The starting design is a nanobody (VHH) against a helix-turn-helix transcriptional regulator from Bifidobacterium. Every structure and binding verdict here comes from computation, not experiment.

Target, possibly a single domain: MKTKLAELRRRTGMSQNELSHATGIRQSRISEFETGRIPTANMTLKTAVCLAKALNAHAEDLLD

Starting design: QLQLVESGGGLVQPGGSLRLSCEASGFSQIISNAGWYRQAPGKQRELVAFIFEGFPSVYADSVKGRFTISRDNAKNTVYLQMNSLRPEDTAIYYCAAPFREGKRPHFYWGKGTPVTVSS

In silico complex, binder last:
């Protein structure tokens, strides 16, 4: 896992499924961003802010 | 000095209850997100419960229905209420919270409070 999103999630100890359940963002979408299948720069602003809040980060911290 | 200090651990019989507390000191901000973690001898540290500002809390499957994470912003304290305790809950319990240090979040850890569940 090399993305900033993956690093931040791993620090919390949450699985992708647990983060998905908390935020309402599909697990498959989280996986696509974490693996780089979809660049994190292509997140909608809403998704980036939501994930960042759950991870106690700012949306810009998700950029790789 | 930034510290997370756990308390409330101890020895308890199976079926018993304990309430753990984690107080933040030296931080200019109230804890917004935080987690309780545990590490049993010979095992990796695992997430027990995580509380968010603005999202539902999450729990490990092994503790759902028995443990409740909560917080008191006035005291800058996070709690873990542990009910129906079992011997397999025996571990050192740690509180941890992310805080922003410069440009990136940094995860601060307490030193832990031991919990032993034994007859």
């Amino acid at each position: 896992m090399k993305t900033k999103l993956a690093e931040l999630r791993r620090r919390t100890g949450m699985s992708q499924n647990e983060l998905s359940h908390a935020t309402g963002i599909r697990q498959s979408r989280i996986s696509e961003f974490e693996t780089g299948r979809i660049p994190t720069a292509n997140m909608t602003l809403k998704t980036a802010v939501c994930l960042a809040k759950a991870l106690n980060a700012h949306a810009e911290d998700l950029l790789d | 000095q930034l510290q997370l200090v756990e308390s409330g651990g101890g020895l308890v019989q199976p079926g018993g209850s304990l309430r753990l507390s984690c107080e933040a000191s030296g931080f200019s901000q109230i804890i917004s997100n935080a987690g309780w973690y545990r590490q049993a001898p010979g095992k990796q540290r695992e997430l027990v419960a995580f509380i968010f500002e603005g999202f539902p809390s999450v729990y490990a499957d092994s503790v759902k229905g028995r443990f409740t994470i909560s917080r008191d912003n006035a005291k800058n304290t996070v709690y873990l209420q542990m009910n129906s305790l079992r011997p397999e809950d025996t571990a050192i319990y740690y509180c941890a919270a992310p805080f922003r240090e410069g440009k990136r979040p940094h995860f601060y850890w307490g030193k832990g409070t031991p919990v032993t569940v034994s007859s």

With each chain numbered sequentially, the binder's CDR2 rests F52, F55 and V58 on a largely nonpolar target patch around M14, A22 and A54. Binder Y37, L47, F50 and F107 cover target T12 through M14. In CDR1, N33 hydrogen-bonds to the backbone of target K53, while CDR3 reaches target R11, N56, H58 and D61.

Each trial alters the template, meaning the best design so far, and is judged against it.

## Trial 1

Is the combination F52V, P56W, V58N and R100S an upgrade?

Prediction: No, a large downgrade, with no reliable placement on the target. In the template, binder F52 and V58 lie against target M14 and A22, and binder R100 forms a salt bridge with target D61. Smaller or more polar replacements may give up these contacts.

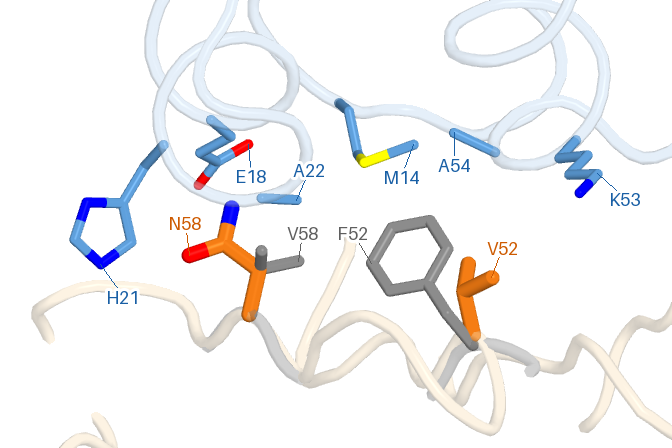
V58N and F52V overlaid on the template's pose near target M14, A22 and A54, with old side chains gray, new ones orange and target residues blue. In every panel, a dashed line is a polar contact in that particular model; the text goes by what most predictions agree on, which may be fewer bonds.

## Trial 2

What happens to binding when the nanobody carries Q29F, S32T, F55L and R100Y?

Prediction: Binding probably deteriorates sharply, and no convincing complex emerges. The binder's F55 ring spans target A22, T23, C50, K53 and A54. Leucine is also hydrophobic but may be too small for that surface, although the other changes could share the blame.

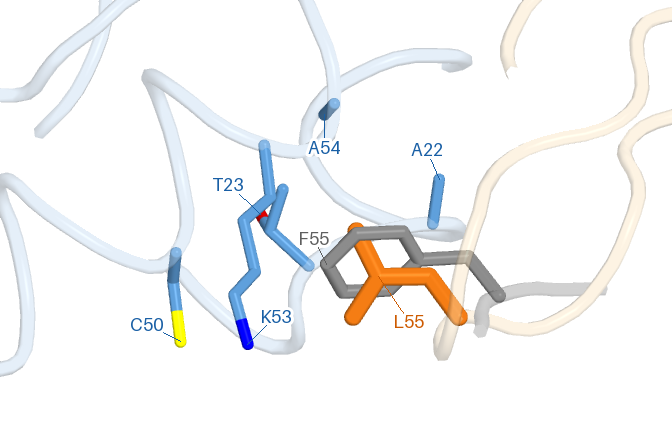
F55L beside target A22, T23, C50, K53 and A54.

## Trial 3

Would F55L, F99L, R100Y and R104E make a stronger or weaker binder?

Prediction: Much weaker, with its position unresolved. Binder F99 and R104 have little contact to lose, so suspicion falls on the changes shared with trial 2. Tyrosine cannot supply the positive charge that binder R100 offers target D61.

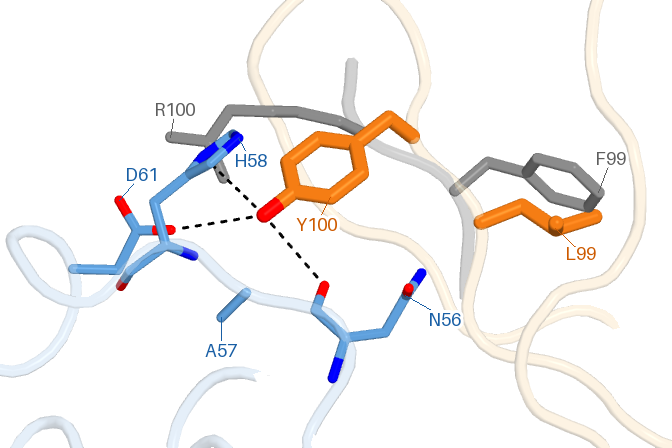
R100Y and F99L near target N56, H58 and D61.

## Trial 4

Do P56I and P105Y undermine what the template already does well?

Prediction: Yes, severely, leaving no dependable binding mode. Binder P56 only grazes target A22, while the backbone of binder P105 hydrogen-bonds to target R11. The bulkier replacements may crowd the interface or reshape their loops.

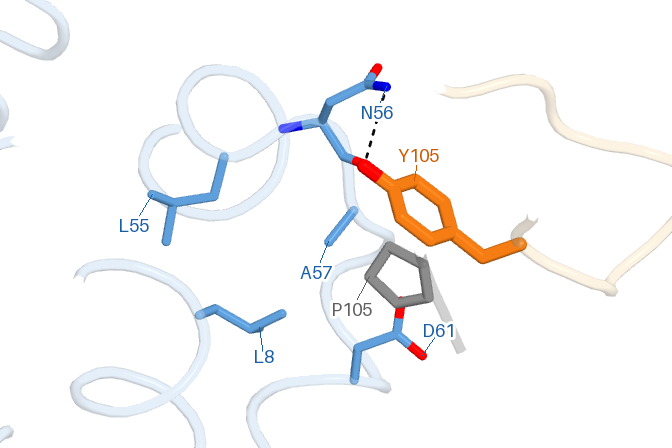
P105Y near target L8, N56 and D61.

## Trial 5

In what direction, if any, would P98L, G102R, K103G and P105T move binding?

Prediction: Downward. Binder L98 keeps proline's contacts with target N56. Binder T105 retains the bond to target R11 and adds one to the backbone of target N56, while binder R102 and G103 make no lasting contact. These contacts do not explain the decline.

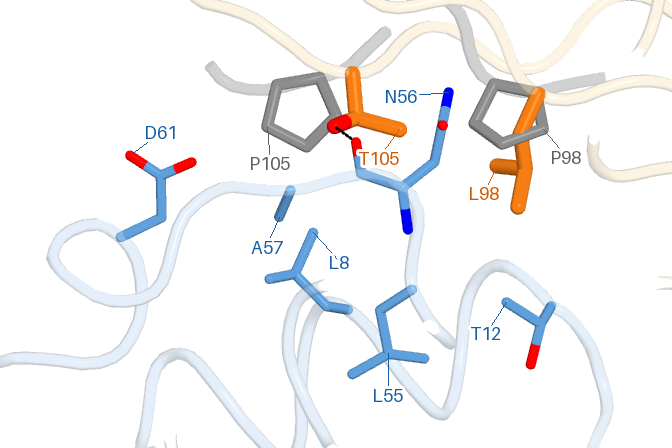
P105T and P98L near target L8, T12, L55 and N56.

## Trial 6

Which word fits the binding of the G54E and P105T variant: stronger or weaker?

Prediction: Stronger, by a wide margin. Where glycine has no steady contact, binder E54 leans on target K53 and forms a salt bridge with it. Binder T105, bearing a hydroxyl that proline lacks, hydrogen-bonds to the backbone of target N56 and packs against that residue. Binder N33 also gains a bond to it, though binder P98 loses one and R100 loses its bridge to target D61. Either change could drive the gain, and both enter the template.

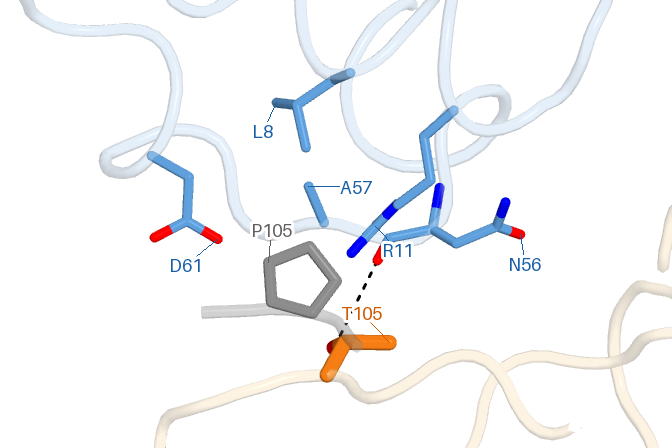
P105T beside target L8, R11 and N56.

## Trial 7

Is K103G with F107L an upgrade?

Prediction: No, more of a sidegrade, so the template stands. Binder K103 has little contact to lose. Binder F107 rests on target R11 and N56, whereas leucine only brushes N56, and binder T105 loses its hydrogen bonds to both. Why these losses cost so little is unclear.

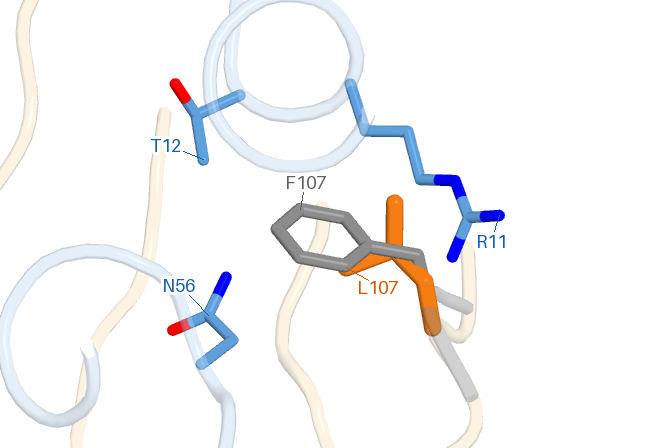
F107L near target R11, T12 and N56.

## Trial 8

What happens to binding with F55L and P98A?

Prediction: It probably deteriorates greatly. Binder A98 still meets target N56, but binder L55 keeps only target A54 from the broad patch beneath the ring. Binder V58 also slips off target M14. Lost aromatic coverage is a likely cause, though F55L is not tested alone.

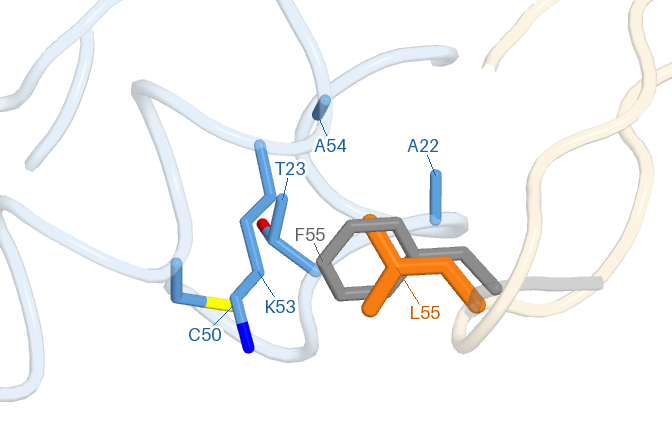
F55L with target A22, T23, C50, K53 and A54.

## Trial 9

With F99M and F107L, would you call the binder stronger or weaker?

Prediction: Weaker. Neither side chain at binder position 99 steadily touches the target. Binder L107 gives up the ring's packing against target R11 and N56, and binder T105 loses its bond to that arginine. Trial 7 tolerates similar losses, so the contacts leave the difference unexplained.

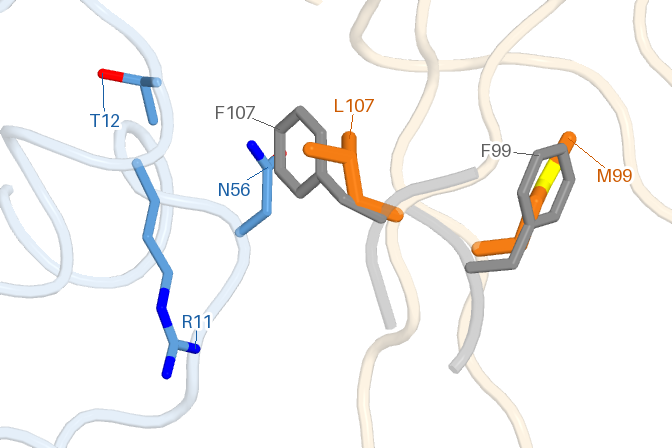
F107L and F99M near target R11, T12 and N56.

## Trial 10

Do N33T, F52L, P56Y and V58Y undermine the template's fit?

Prediction: Yes, badly, and the variant finds no clear seat. Binder N33 bonds to target N56 and the K53 backbone, which threonine may not reach. Trimming binder F52 while adding tyrosines nearby could also spoil the packing around target M14 and A22.

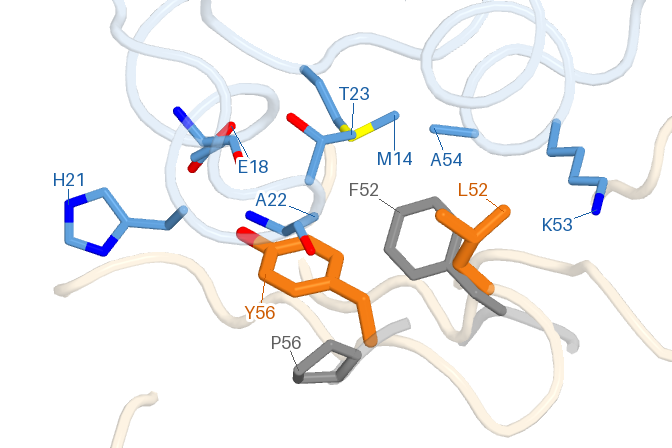
F52L and P56Y overlaid on the template's pose near target M14, A22 and A54.

## Trial 11

Which way, if any, would F52Y, F55R, R100T and F107Q move binding?

Prediction: Steeply downward, with no trustworthy complex. Binder F52 and F55 cover nonpolar surface around target A22 and A54, where burying a hydroxyl or a charge is probably costly. Packing by binder R100 on target H58, and by binder F107 on target R11, may suffer too.

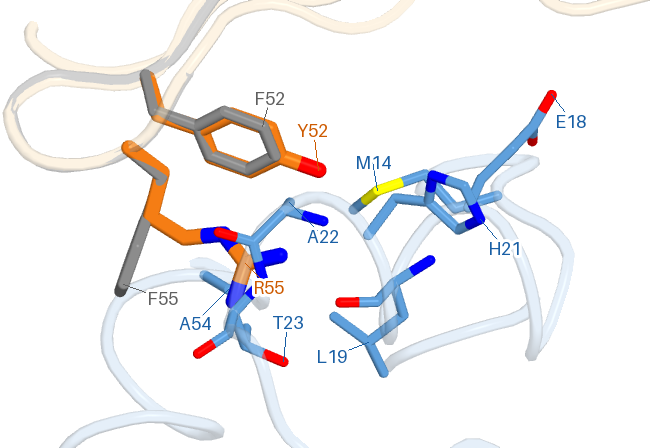
F55R and F52Y overlaid on the template's pose near target M14, A22, T23 and A54.

## Trial 12

Pick the word for binding with P98L and F107L: stronger or weaker?

Prediction: Weaker. Binder L98 extends proline's packing from target N56 to T12 and L55, and its backbone bonds to N56. Binder L107, however, only skims target R11 and T12. Losing the ring may matter, but the added contacts make the decline hard to explain.

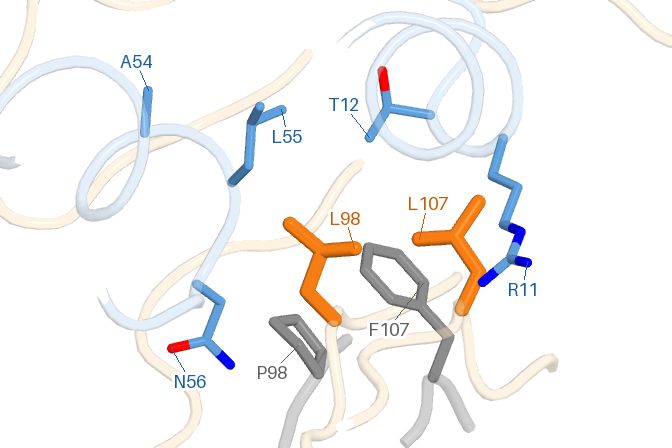
P98L and F107L near target R11, T12, L55 and N56.

## Trial 13

Do N33E, E54D, R100G and T105M amount to an upgrade?

Prediction: No, a major downgrade, without a credible placement. Binder N33 and T105 both hydrogen-bond to target N56, and neither replacement side chain normally donates such a bond. The shorter aspartate may miss target K53, and glycine has no side chain to lay against target H58.

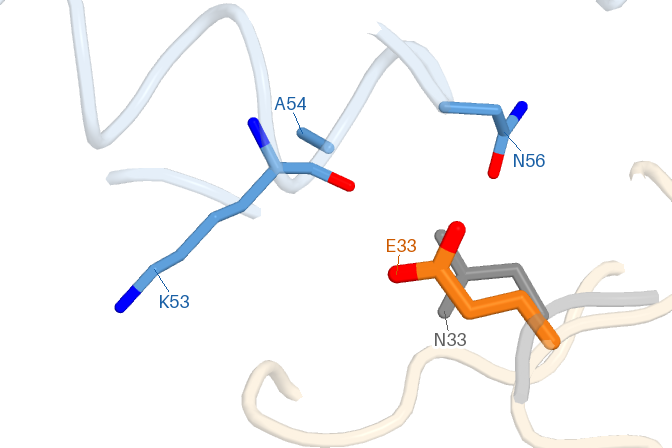
N33E overlaid on the template's pose near target K53, A54 and N56.

## Trial 14

What becomes of binding when the nanobody carries N33Y, F50L, R100Y and T105E?

Prediction: It probably deteriorates drastically, and the complex is left uncertain. The compact polar binder residues N33 and T105 again give way to larger ones, which may disrupt the bonds around target N56. The other changes, near target N56 and H58, could contribute.

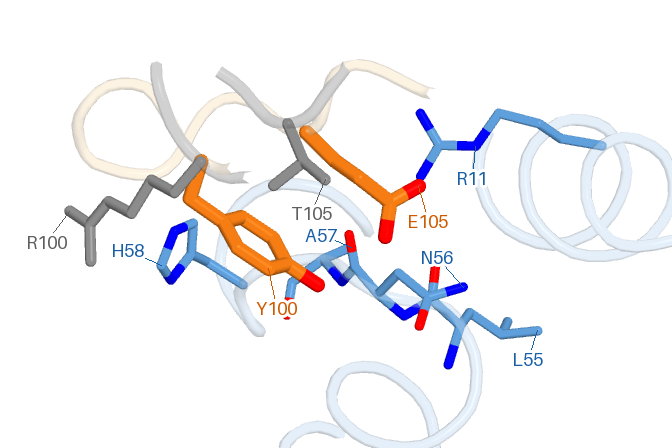
T105E and R100Y overlaid on the template's pose near target R11, N56 and H58.

## Trial 15

Would P98L, R104E, H106N and F107L give a stronger or weaker binder?

Prediction: Stronger, and all four changes join the template. The leucines behave as in trial 12, so the difference lies with R104E and H106N, at positions previously without steady contact. Binder N106 hydrogen-bonds to target R11, and binder E104 lightly touches it. Swapping positive charge for negative near that arginine plausibly helps, but the pair's effects cannot be separated.

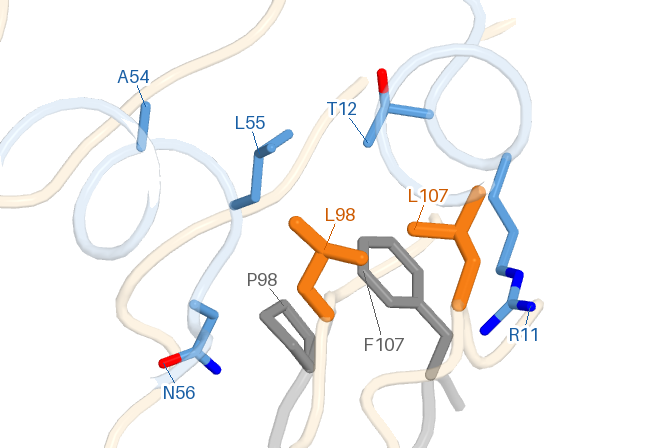
P98L and F107L beside target R11, T12, L55 and N56.

## Trial 16

Do F52I, P56M, Y59N and K103H undermine the template's strengths?

Prediction: Yes, heavily, and no settled arrangement appears. Of the binder residues replaced, only F52 has substantial contact, with target M14, A22 and A54. Branched isoleucine may be a poor substitute for its flat ring, though the other changes could alter loop shape.

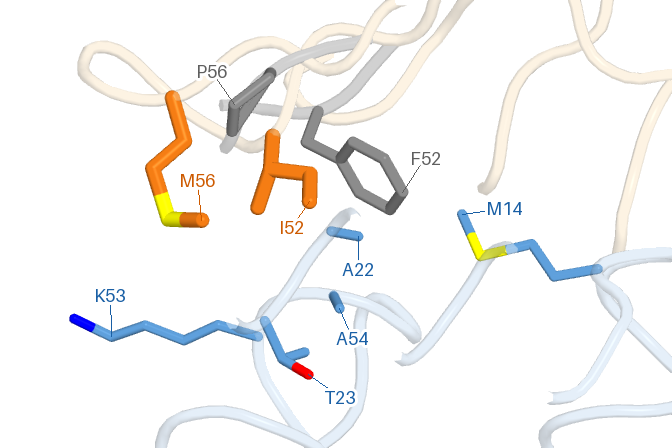
F52I and P56M near target M14, A22 and A54.

## Trial 17

In what direction, if any, would F50S and K103N shift binding?

Prediction: Far downward, with the binder's placement in doubt. Binder K103 merely grazes target D61, but binder F50 sits against target M14 in this template. A small polar serine would probably leave a gap in that hydrophobic packing.

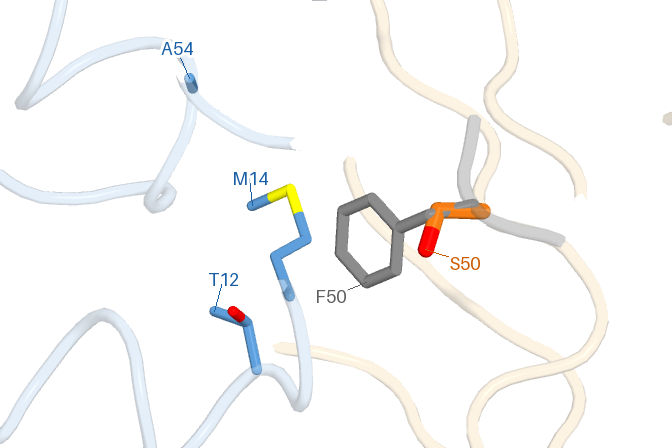
F50S near target T12, M14 and A54.

## Trial 18

Which describes binding with Q29V, I31T, A34M and K103G: stronger or weaker?

Prediction: Stronger, and all four changes are kept. The CDR1 positions make no sustained contact before or after, and binder position 103 still only brushes target D61. Elsewhere, binder N33 regains its bond to target N56 and binder L107 settles against target T12, while binder N106 loses its bond to target R11. The benefit may be indirect, through loop shape or internal packing.

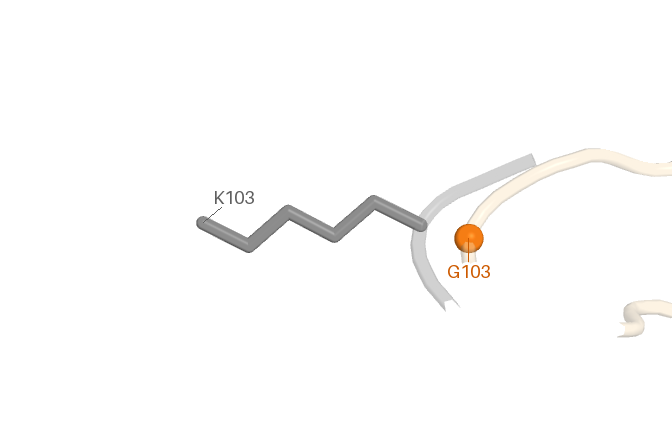
K103G, with no target residue close enough to be drawn.

## The final design

The variant from trial 18 is the best overall, with predicted binding far better than the starting design's and a confidently modelled interface. It carries Q29V, I31T, A34M, G54E, P98L, K103G, R104E, P105T, H106N and F107L.

Final sequence: QLQLVESGGGLVQPGGSLRLSCEASGFSVITSNMGWYRQAPGKQRELVAFIFEEFPSVYADSVKGRFTISRDNAKNTVYLQMNSLRPEDTAIYYCAALFREGGETNLYWGKGTPVTVSS

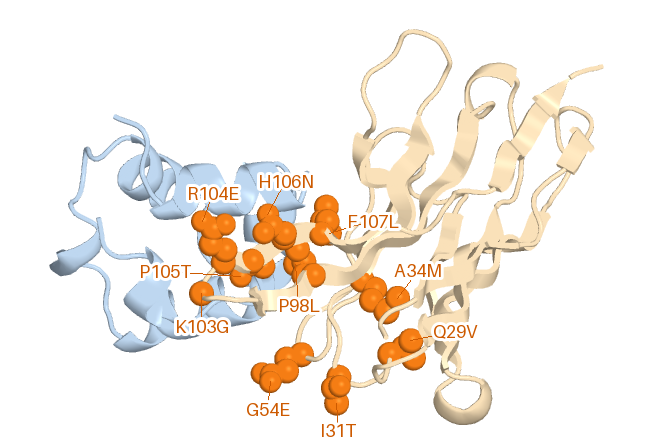
The final complex, with the target pale blue, the binder pale orange and side chains that differ from the start as orange spheres.

## What does this target want from a binder?

The predictions favor phenylalanines at binder positions 50, 52 and 55, covering the nonpolar target surface around M14, A22 and A54, flanked by binder Y37, L47 and V58. At the edges, they favor complementary charges: binder E54 against target K53, and binder R100 against target H58 and D61.

Around target N56, the preferred designs place compact hydrogen-bonding side chains, binder N33 and T105. Leucines at binder positions 98 and 107 pack against target T12, but that pair comes out ahead only when accompanied by binder E104 and N106, near target R11.

The predictions argue against shrinking the CDR2 rings or making them polar, replacing binder P56 or R100, and putting bulky residues at binder positions 33 and 105. Each warning rests on changes made in combination, so the cost of any one remains an inference.